# Nanobody design against D-lyxose ketol-isomerase

Target, D-lyxose ketol-isomerase from unclassified Planctomycetota: MKRKGIVRSNADFYAPDGTFNQDAAKKAYYDLMAYHGYPPYDSLKEVLWVLDFAVGRFTDVGMGGVFWLNEWVEPGNYGYLGHEIFLLPGQMIPEHWHLKHENIPPKMEGWHCRYGETILFAEGEVSPDAETIIPASELKFTTCRNVQRVLPGQVGKLGKPEAPHFQVAGPEGAIVSEYASYHSMDALRFRNPDIKLG

Starting nanobody, numbered sequentially along the chain: QVQLVESGGGLVQAGGSLRLSCAASGSNFRISNGGWYRQAPGKQRELVAAISSLGRIYYADSVKGRFTISRDNAKNTVYLQMNSLKPGDTAVYYCNLIGRVGAFFRSYWGQGTQVTVSS

Folding the sequences together gives this model.
């Protein structure tokens, strides 16, 4: 994938000792927002978070996010998530799935592309050239090869509960609104065993 | 690390009042949801009251009109005001807070505080 727009070197996000530079990552996402014309809400200073999944390859595997809300409503087992996802050009959220956890059902998800392109990978029929989209550094930790390209104004969906999936931003990155059921960190599983959350 | 400090329990006569507090300490923890559970000897833990990030409030039927849950964001604290207490309210009361630290939503439980209502 030829990356354009907000392109950075992986070294820009790490100190010489390998420590992930969160301020550099946040700045890159602010630049991405400006590049696409995403509104610069004042609240972003307080709520934007960044994650390199502890694998040291932020430009290939990483994300920025905002949790606008993550409600678990008792009684009745209702829950819902409002989530903004920010991805630099060609950046991947690694392959993962969500299990049932206690009385919380497996997460169901929809992805509304606002800006750029998000490329959804799911189980199913192998799409032509699917592997050429996946960053080479994470390719060996992926199994999904059914591709749906989601352009601005389009919505992709998780096909069934617990299904493995991931997404890769297009050449100019992606800004995506996620509509989902309740997000349980305890339910989350990754294909790549090197990934750590927190 | 986030740690919860519960306070306000004790021994009180029937008809009396207590106010439970649950304060979260630690780094940049922000309470999203708060709740109070109770467990009497030989019984299952039950949800007593909850308050969501959007201000939705739940009370168990057994405490409606007598208990009030509230929060103070400046103090990172959730309260349970318990009025018109009955011997049946005797239990260990547990605070549960769900909140955000960076990219993560985490659930934390207090150690429990004994409430004993004498007749």
């Amino acid at each position: 994938m030829k990356r354009k727009g907000i392109v950075r070197s992986n070294a820009d996000f790490y100190a010489p000792d390998g420590t992930f530079n969160q301020d550099a990552a946040k700045k890159a996402y602010y630049d991405l927002m400006a590049y696409h014309g995403y509104p610069p809400y004042d609240s972003l200073k307080e709520v934007l978070w960044v994650l390199d999944f502890a694998v040291g390859r932020f430009t290939d595997v990483g994300m920025g996010g905002v949790f606008w809300l993550n409600e678990w409503v008792e009684p009745g087992n209702y829950g819902y998530l409002g989530h903004e996802i920010f991805l630099l050009p060609g950046q991947m959220i690694p392959e993962h799935w969500h299990l049932k956890h206690e009385n919380i059902p497996p997460k169901m998800e929809g992805w509304h592309c606002r800006y750029g392109e998000t490329i959804l990978f799911a189980e199913g029929e192998v799409s032509p050239d699917a592997e050429t989209i996946i960053p080479a550094s994470e390719l060996k930790f992926t199994t999904c090869r059914n591709v749906q390209r989601v352009l601005p104004g389009q919505v992709g969906k998780l096909g069934k509960p617990e299904a493995p999936h991931f997404q890769v931003a297009g050449p100019e990155g992606a800004i995506v609104s996620e509509y989902a059921s309740y997000h349980s960190m305890d339910a989350l599983r990754f294909r790549n065993p090197d990934i750590k959350l927190g | 690390q986030v740690q919860l400090v519960e306070s306000g329990g004790g021994l009180v006569q029937a008809g009396g009042s207590l106010r439970l507090s649950c304060a979260a300490s630690g780094s940049n923890f922000r309470i999203s949801n708060g709740g109070w559970y109770r467990q009497a000897p030989g019984k299952q833990r039950e949800l007593v009251a909850a308050i969501s990030s959007l201000g939705r409030i739940y009370y168990a039927d057994s405490v409606k009109g007598r208990f009030t849950i509230s929060r103070d964001n400046a103090k990172n604290t959730v309260y349970l005001q318990m009025n018109s207490l009955k011997p049946g309210d005797t239990a260990v009361y547990y605070c549960n807070l769900i909140g955000r630290v960076g990219a993560f939503f985490r659930s934390y439980w207090g150690q429990g505080t004994q409430v004993t209502v004498s007749s």

All structures and binding effects here were computed, and none was measured.

## F104V

In the starting design, the initial baseline, CDR3 residue Phe104 packed against target Met185, Leu197 and Gly198. Predicted binding after F104V was much stronger, and this variant became the baseline. Valine gave up Gly198 but kept Met185 and Leu197, suggesting that a compact hydrophobic side chain fitted this patch better than a ring.

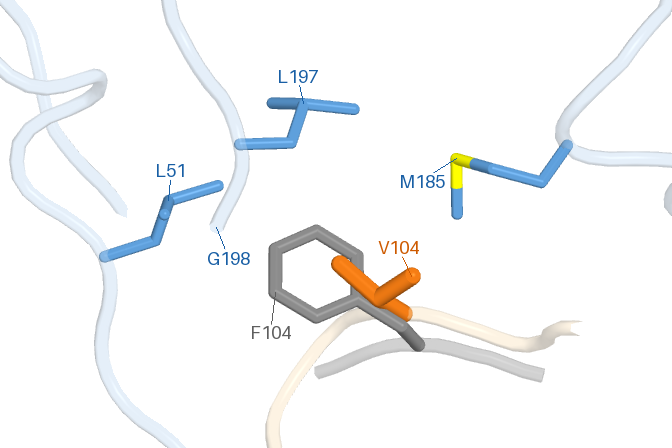
F104V, with the old side chain gray, the new one orange, and target Leu51, Met185, Leu197 and Gly198 blue. These views use one predicted model apiece and draw its polar contacts as dashes; the discussion ignores those that don't recur across predictions.

## I31R and A103P

Ile31 in CDR1 had no stable contact, while Ala103 in CDR3 rested on target Trp49. In predicted binding, the baseline had the advantage over this variant. Arg31 grazed target Glu46 and Val47, and Pro103 added target Leu51. However, binder Asn33, Ala50 and Ser53 lost interactions with target Trp72, Glu74 and Glu71, respectively, which may have outweighed the additions.

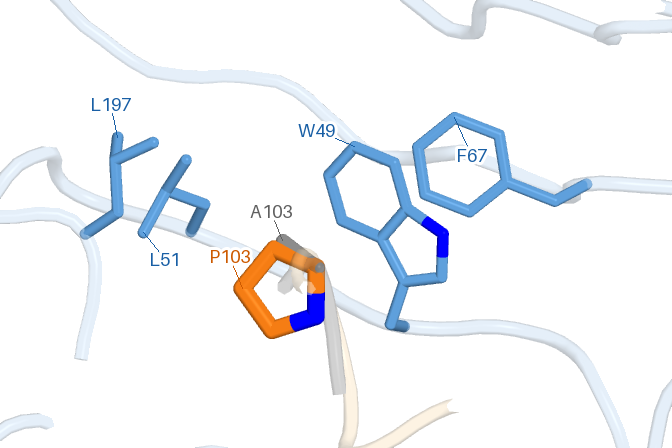
A103P with target Trp49, Leu51, Phe67 and Leu197.

## V104I and F105Y

In CDR3, Val104 touched target Met185 and Leu197, and Phe105 lay against target Phe67 and Asn70. The variant was predicted to bind more weakly than the baseline. Both replacements kept those contacts, and hydrogen bonds appeared between the backbones of Tyr105 and target Met185, and from the binder's Ser107 backbone to target Asp186. The contacts did not explain the loss.

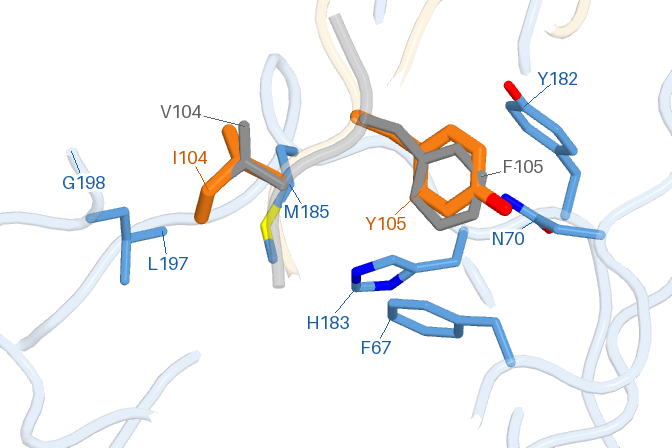
V104I and F105Y with target Phe67, Asn70, Met185 and Leu197.

## S52L and V104F

Ser52 in CDR2 hydrogen-bonded to target Glu71, and Val104 sat against target Met185 and Leu197. After these edits, the model showed a large loss in affinity. The binder shifted: Leu52 had no lasting contact, Phe104 moved to target Trp49 and Phe67, and binder Arg100 gained interactions while several with target Trp72 and Glu74 disappeared. Losing the serine hydroxyl and restoring the bulky ring could both have contributed.

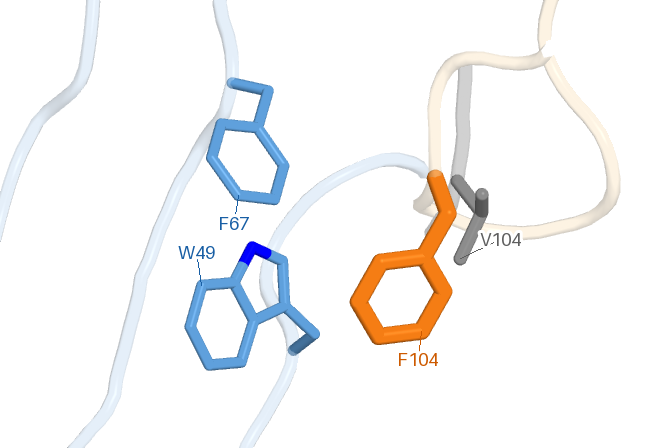
V104F with target Trp49 and Phe67, the old binder laid onto the new pose.

## N33Y

Asn33 in CDR1 formed a hydrogen bond with the backbone of target Trp72. N33Y lowered the predicted affinity. Tyrosine packed on target Trp72 and Glu74 instead, and binder Ala50 lost touch with Glu74. The exposed backbone of this target loop seemed better served by a short amide than by a ring.

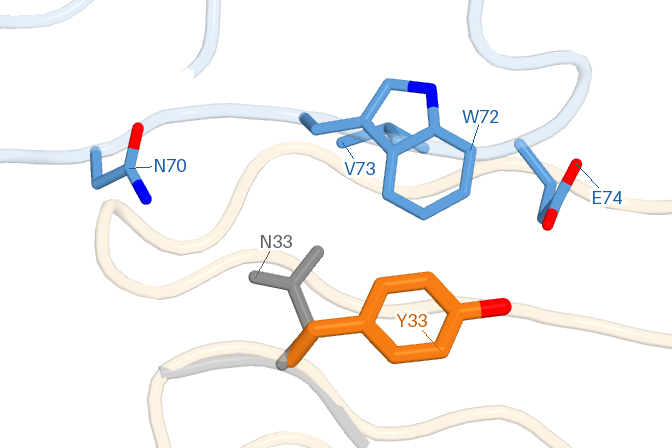
N33Y with target Asn70, Trp72, Val73 and Glu74.

## L54V and R56V

In CDR2, Leu54 packed on target Glu71 and hydrogen-bonded to it through its backbone, while Arg56 leaned on target Val73. Predicted binding after the two edits was much weaker, and no reliable pose emerged. The shorter valines may have failed to cover this surface, though their effects could not be separated.

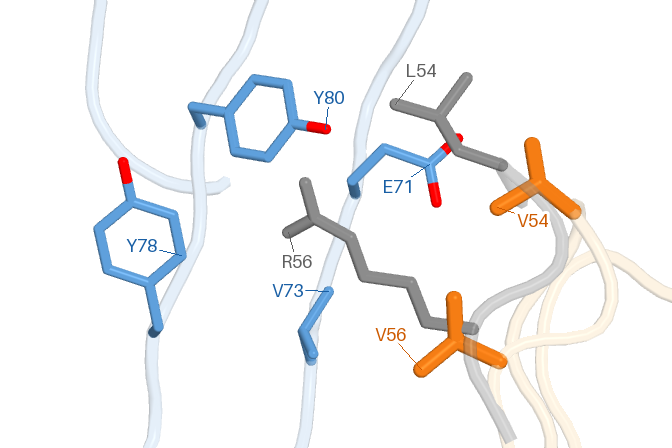
L54V and R56V with target Glu71, Val73, Tyr78 and Tyr80.

## R56Y

This edit replaced only Arg56, the CDR2 residue lying against target Val73. The predicted advantage went to the baseline by a wide margin. Tyrosine still packed on Val73, so the contacts offered no explanation. Arginine's positive charge may have mattered near the acidic target Glu71.

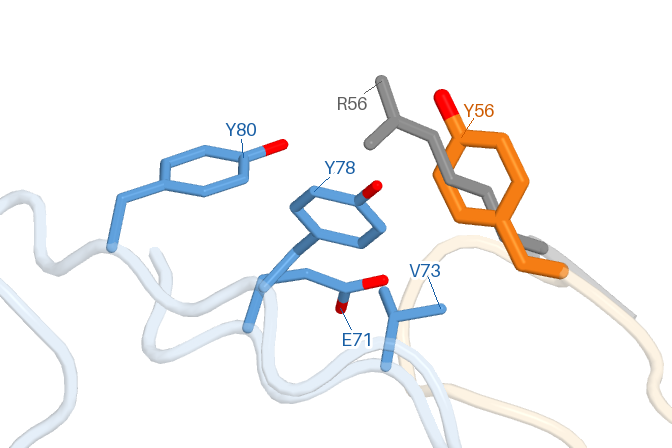
R56Y with target Glu71, Val73, Tyr78 and Tyr80.

## A103P

Ala103, which touched target Trp49, was now changed on its own. This binder was predicted to bind far more weakly than the baseline. Proline again reached both Trp49 and target Leu51, and binder Ala50 again lost target Glu74. Proline restricts the backbone and lacks an amide hydrogen, so it may have distorted CDR3 despite the added packing.

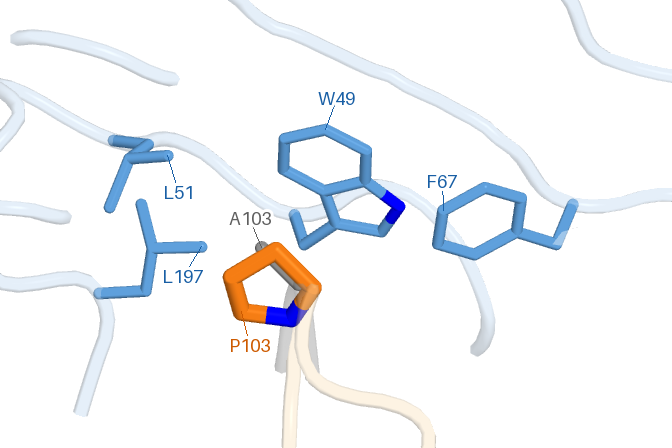
A103P with target Trp49, Leu51, Phe67 and Leu197.

## S32A and F105I

Ser32 in CDR1 only brushed target Asn70, whereas Phe105 packed on both Asn70 and Phe67. The variant showed a large predicted loss in affinity and could not be placed reliably. Isoleucine may have been a poor substitute for a flat ring beside target Phe67, but the loss of the Ser32 hydroxyl could also have counted.

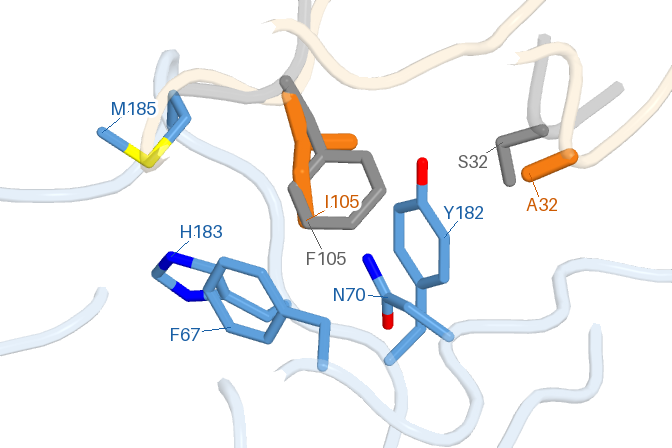
S32A and F105I with target Phe67, Asn70, His183 and Met185.

## S53N and F105T

Ser53 in CDR2 hydrogen-bonded to target Glu71 through its side chain and backbone, and Phe105 covered target Phe67 and Asn70. Relative to the baseline, computed affinity was sharply lowered, with no dependable pose. This again suggested that position 105 needed an aromatic ring, although S53N might have shared the blame.

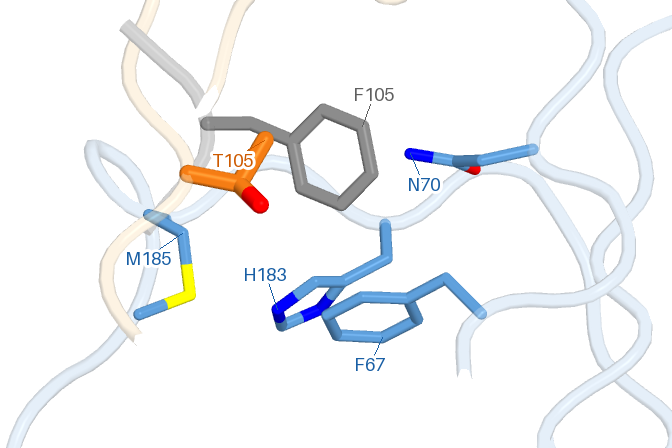
F105T with target Phe67, Asn70, His183 and Met185.

## R56Y and F105Y

Arg56 contacted target Val73, and Phe105 contacted target Phe67 and Asn70. Modelled binding after both became tyrosine was much weaker. Tyr56 merely skimmed target Glu71, while Tyr105 kept the ring's packing and again made a backbone hydrogen bond with target Met185. R56Y alone had been very costly in the predictions, and F105Y did not rescue it.

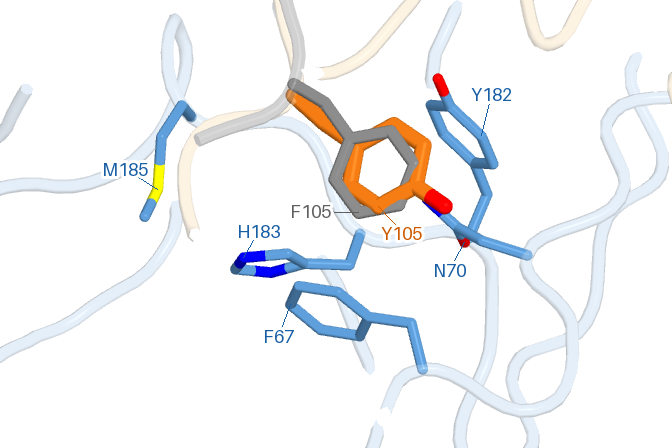
F105Y with target Phe67, Asn70, Tyr182, His183 and Met185.

## A50K

Ala50 in CDR2 packed against target Glu74. The predicted binding comparison favored the baseline over A50K. Lysine formed a salt bridge with Glu74, and binder Arg30 formed one with target Glu46. But binder Leu47 and Tyr58 lost Glu74, and binder Asn33 lost its bond to target Trp72. The long side chain probably crowded its neighbors off the target loop.

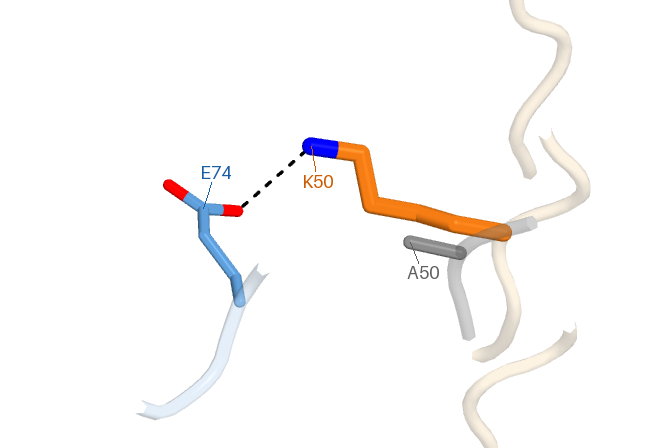
A50K with target Glu74.

## Y58N

Tyr58 in CDR2 lay on target loop residues Glu74 and Pro75. With asparagine there, the binder was expected to bind far more weakly than the baseline, and its placement was uncertain. In this setting, the smaller side chain apparently could not make up for the ring's packing.

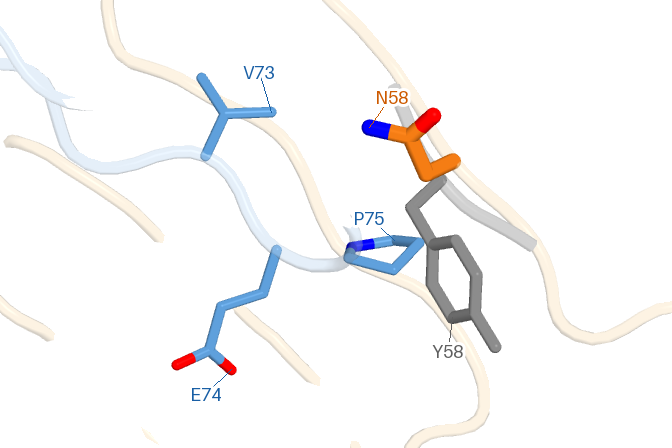
Y58N with target Val73, Glu74 and Pro75.

## S53Q and Y58N

Ser53 was hydrogen-bonded to target Glu71, and Tyr58 rested on target Glu74 and Pro75. After these edits, the binder showed a predicted gain in affinity, and both were carried into the baseline.

Gln53 kept the backbone bond to Glu71, packed on target Leu69 and hydrogen-bonded to the backbone of target Asn70. Asn58 packed along target Val73, Glu74 and Pro75 and bonded to the Glu74 backbone. Since Y58N alone had fared so poorly, glutamine's longer reach plausibly secured a pose in which asparagine was useful. S53Q was not tried alone.

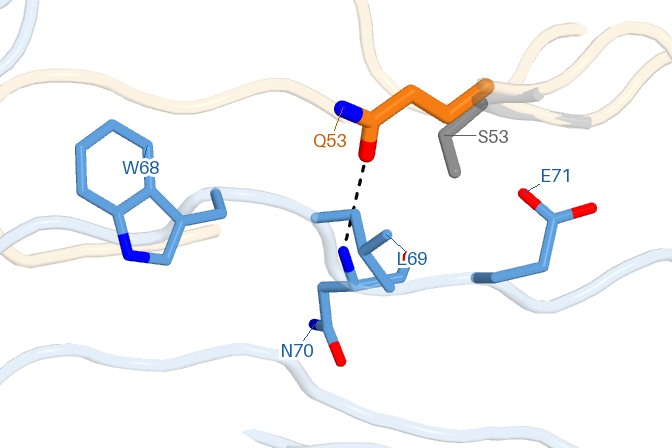
S53Q with target Trp68, Leu69, Asn70 and Glu71.

## R30F and L54N

Arg30 in CDR1 made glancing contact with target Glu46, while Leu54 held target Glu71 by packing and a backbone hydrogen bond. Predicted affinity was greatly lowered relative to the new baseline. Phe30 stayed marginal, and Asn54 had no consistent contact. Binder Ser32, Asn33 and Ile98 found new contacts, but Ser52 and Gln53 lost hydrogen bonds to target Glu71 and Asn70, and Phe105 left target His183. A loosened CDR2 was the likelier cause, though neither edit was isolated.

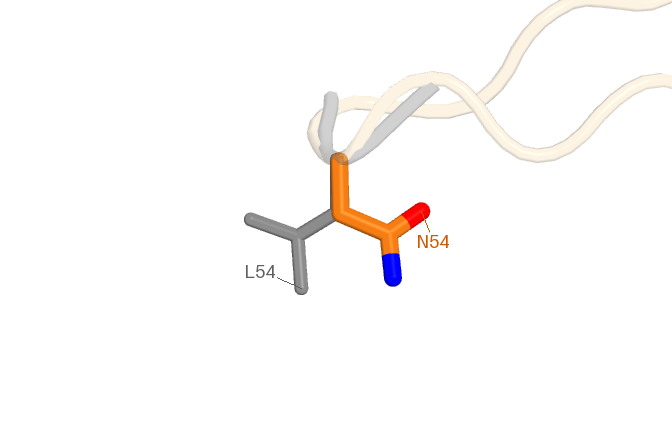
L54N, with the old binder laid onto the new pose and no target residue near enough to draw.

## S52P and G102L

Ser52 hydrogen-bonded to target Glu71 and packed on Val73, while Gly102 in CDR3 lightly touched target Trp49 and Phe67. Predicted binding after the edits was much weaker, with no trustworthy pose. Proline removed the bonding hydroxyl, and leucine added bulk where glycine had allowed flexibility. Either could have been responsible.

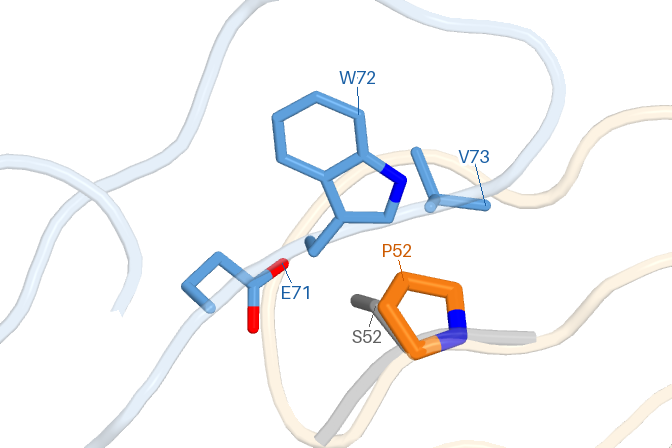
S52P with target Glu71, Trp72 and Val73, the variant laid onto the earlier design's pose.

## N33Q and A103D

Asn33 bonded to the backbone of target Trp72, and Ala103 sat on target Trp49. The baseline held a large advantage in predicted binding, and the variant had no well-defined pose. Glutamine may have been too long for the backbone bond, or aspartate's charge may have suited the hydrophobic patch poorly.

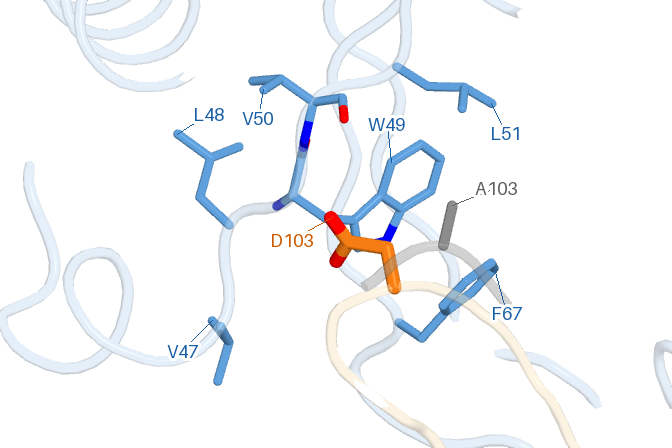
A103D with target Val47, Trp49, Leu51 and Phe67, the variant laid onto the earlier design's pose.

## I31R and R100P

Ile31 lacked any regular contact, and Arg100 in CDR3 packed on target Phe67. This binder was predicted to bind more strongly than the baseline, and both edits were kept.

Arg31 packed on target Val47, while Pro100 only grazed Phe67. Binder Asn33 gained packing on target Trp72 and a bond to the Asn70 backbone. Binder Arg56 gained packing on target Glu71, though Gln53 lost its backbone bond there. The new CDR1 contacts or a stiffer CDR3 might have helped, but neither edit could be credited separately.

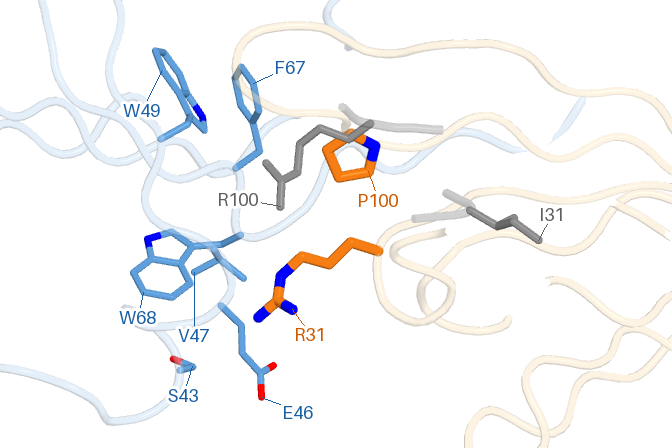
I31R and R100P with target Glu46, Val47, Trp49 and Phe67.

## Resulting design

The best design carried I31R, S53Q, Y58N, R100P and F104V. It was predicted to bind much more strongly than the start, with a confidently modelled interface.

Its sequence: QVQLVESGGGLVQAGGSLRLSCAASGSNFRRSNGGWYRQAPGKQRELVAAISQLGRINYADSVKGRFTISRDNAKNTVYLQMNSLKPGDTAVYYCNLIGPVGAVFRSYWGQGTQVTVSS

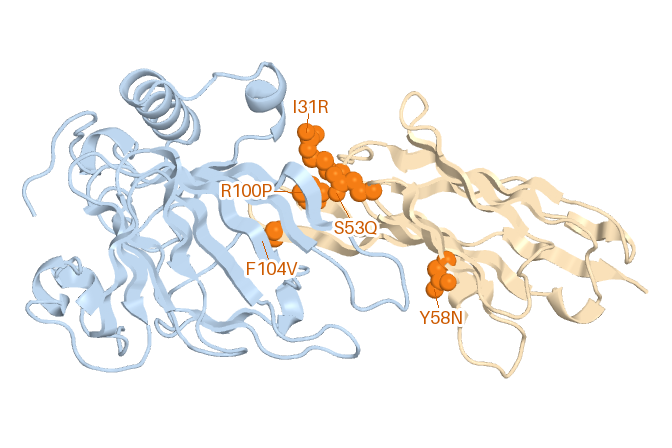
The whole complex, with the target pale blue, the binder pale orange and side chains that differ from the start as orange spheres.

## What the predictions favor

Target residues Trp68 to Pro75 favored hydrogen-bonding partners, especially for their backbone. The binder supplied Asn33 for Asn70 and Trp72, Gln53 for Trp68 and Asn70, and Asn58 for Glu74, the last useful only alongside Gln53. Target Glu71 was held by the hydroxyl of binder Ser52, the backbone and aliphatic side chain of Leu54, and, in the final design, a salt bridge from Arg56. Target Glu74 suited small Ala50, beside framework Leu47.

On the hydrophobic surface, the predictions favored compact binder Val104 against target Met185 and Leu197, Ala103 against Trp49 and Leu51, and aromatic Phe105 against Phe67, Asn70 and His183. Binder Arg31, reaching target Val47, and Pro100 were favored as a pair.

The predictions argued against tyrosine at binder positions 33 and 56, lysine at 50, proline at 103 and a return to phenylalanine at 104. Replacing Ser52, Leu54 or Phe105 also fared badly, though always alongside another edit. An added salt bridge or packing contact did not by itself improve predicted binding, and often came at the expense of the hold on target Trp72 or Glu74.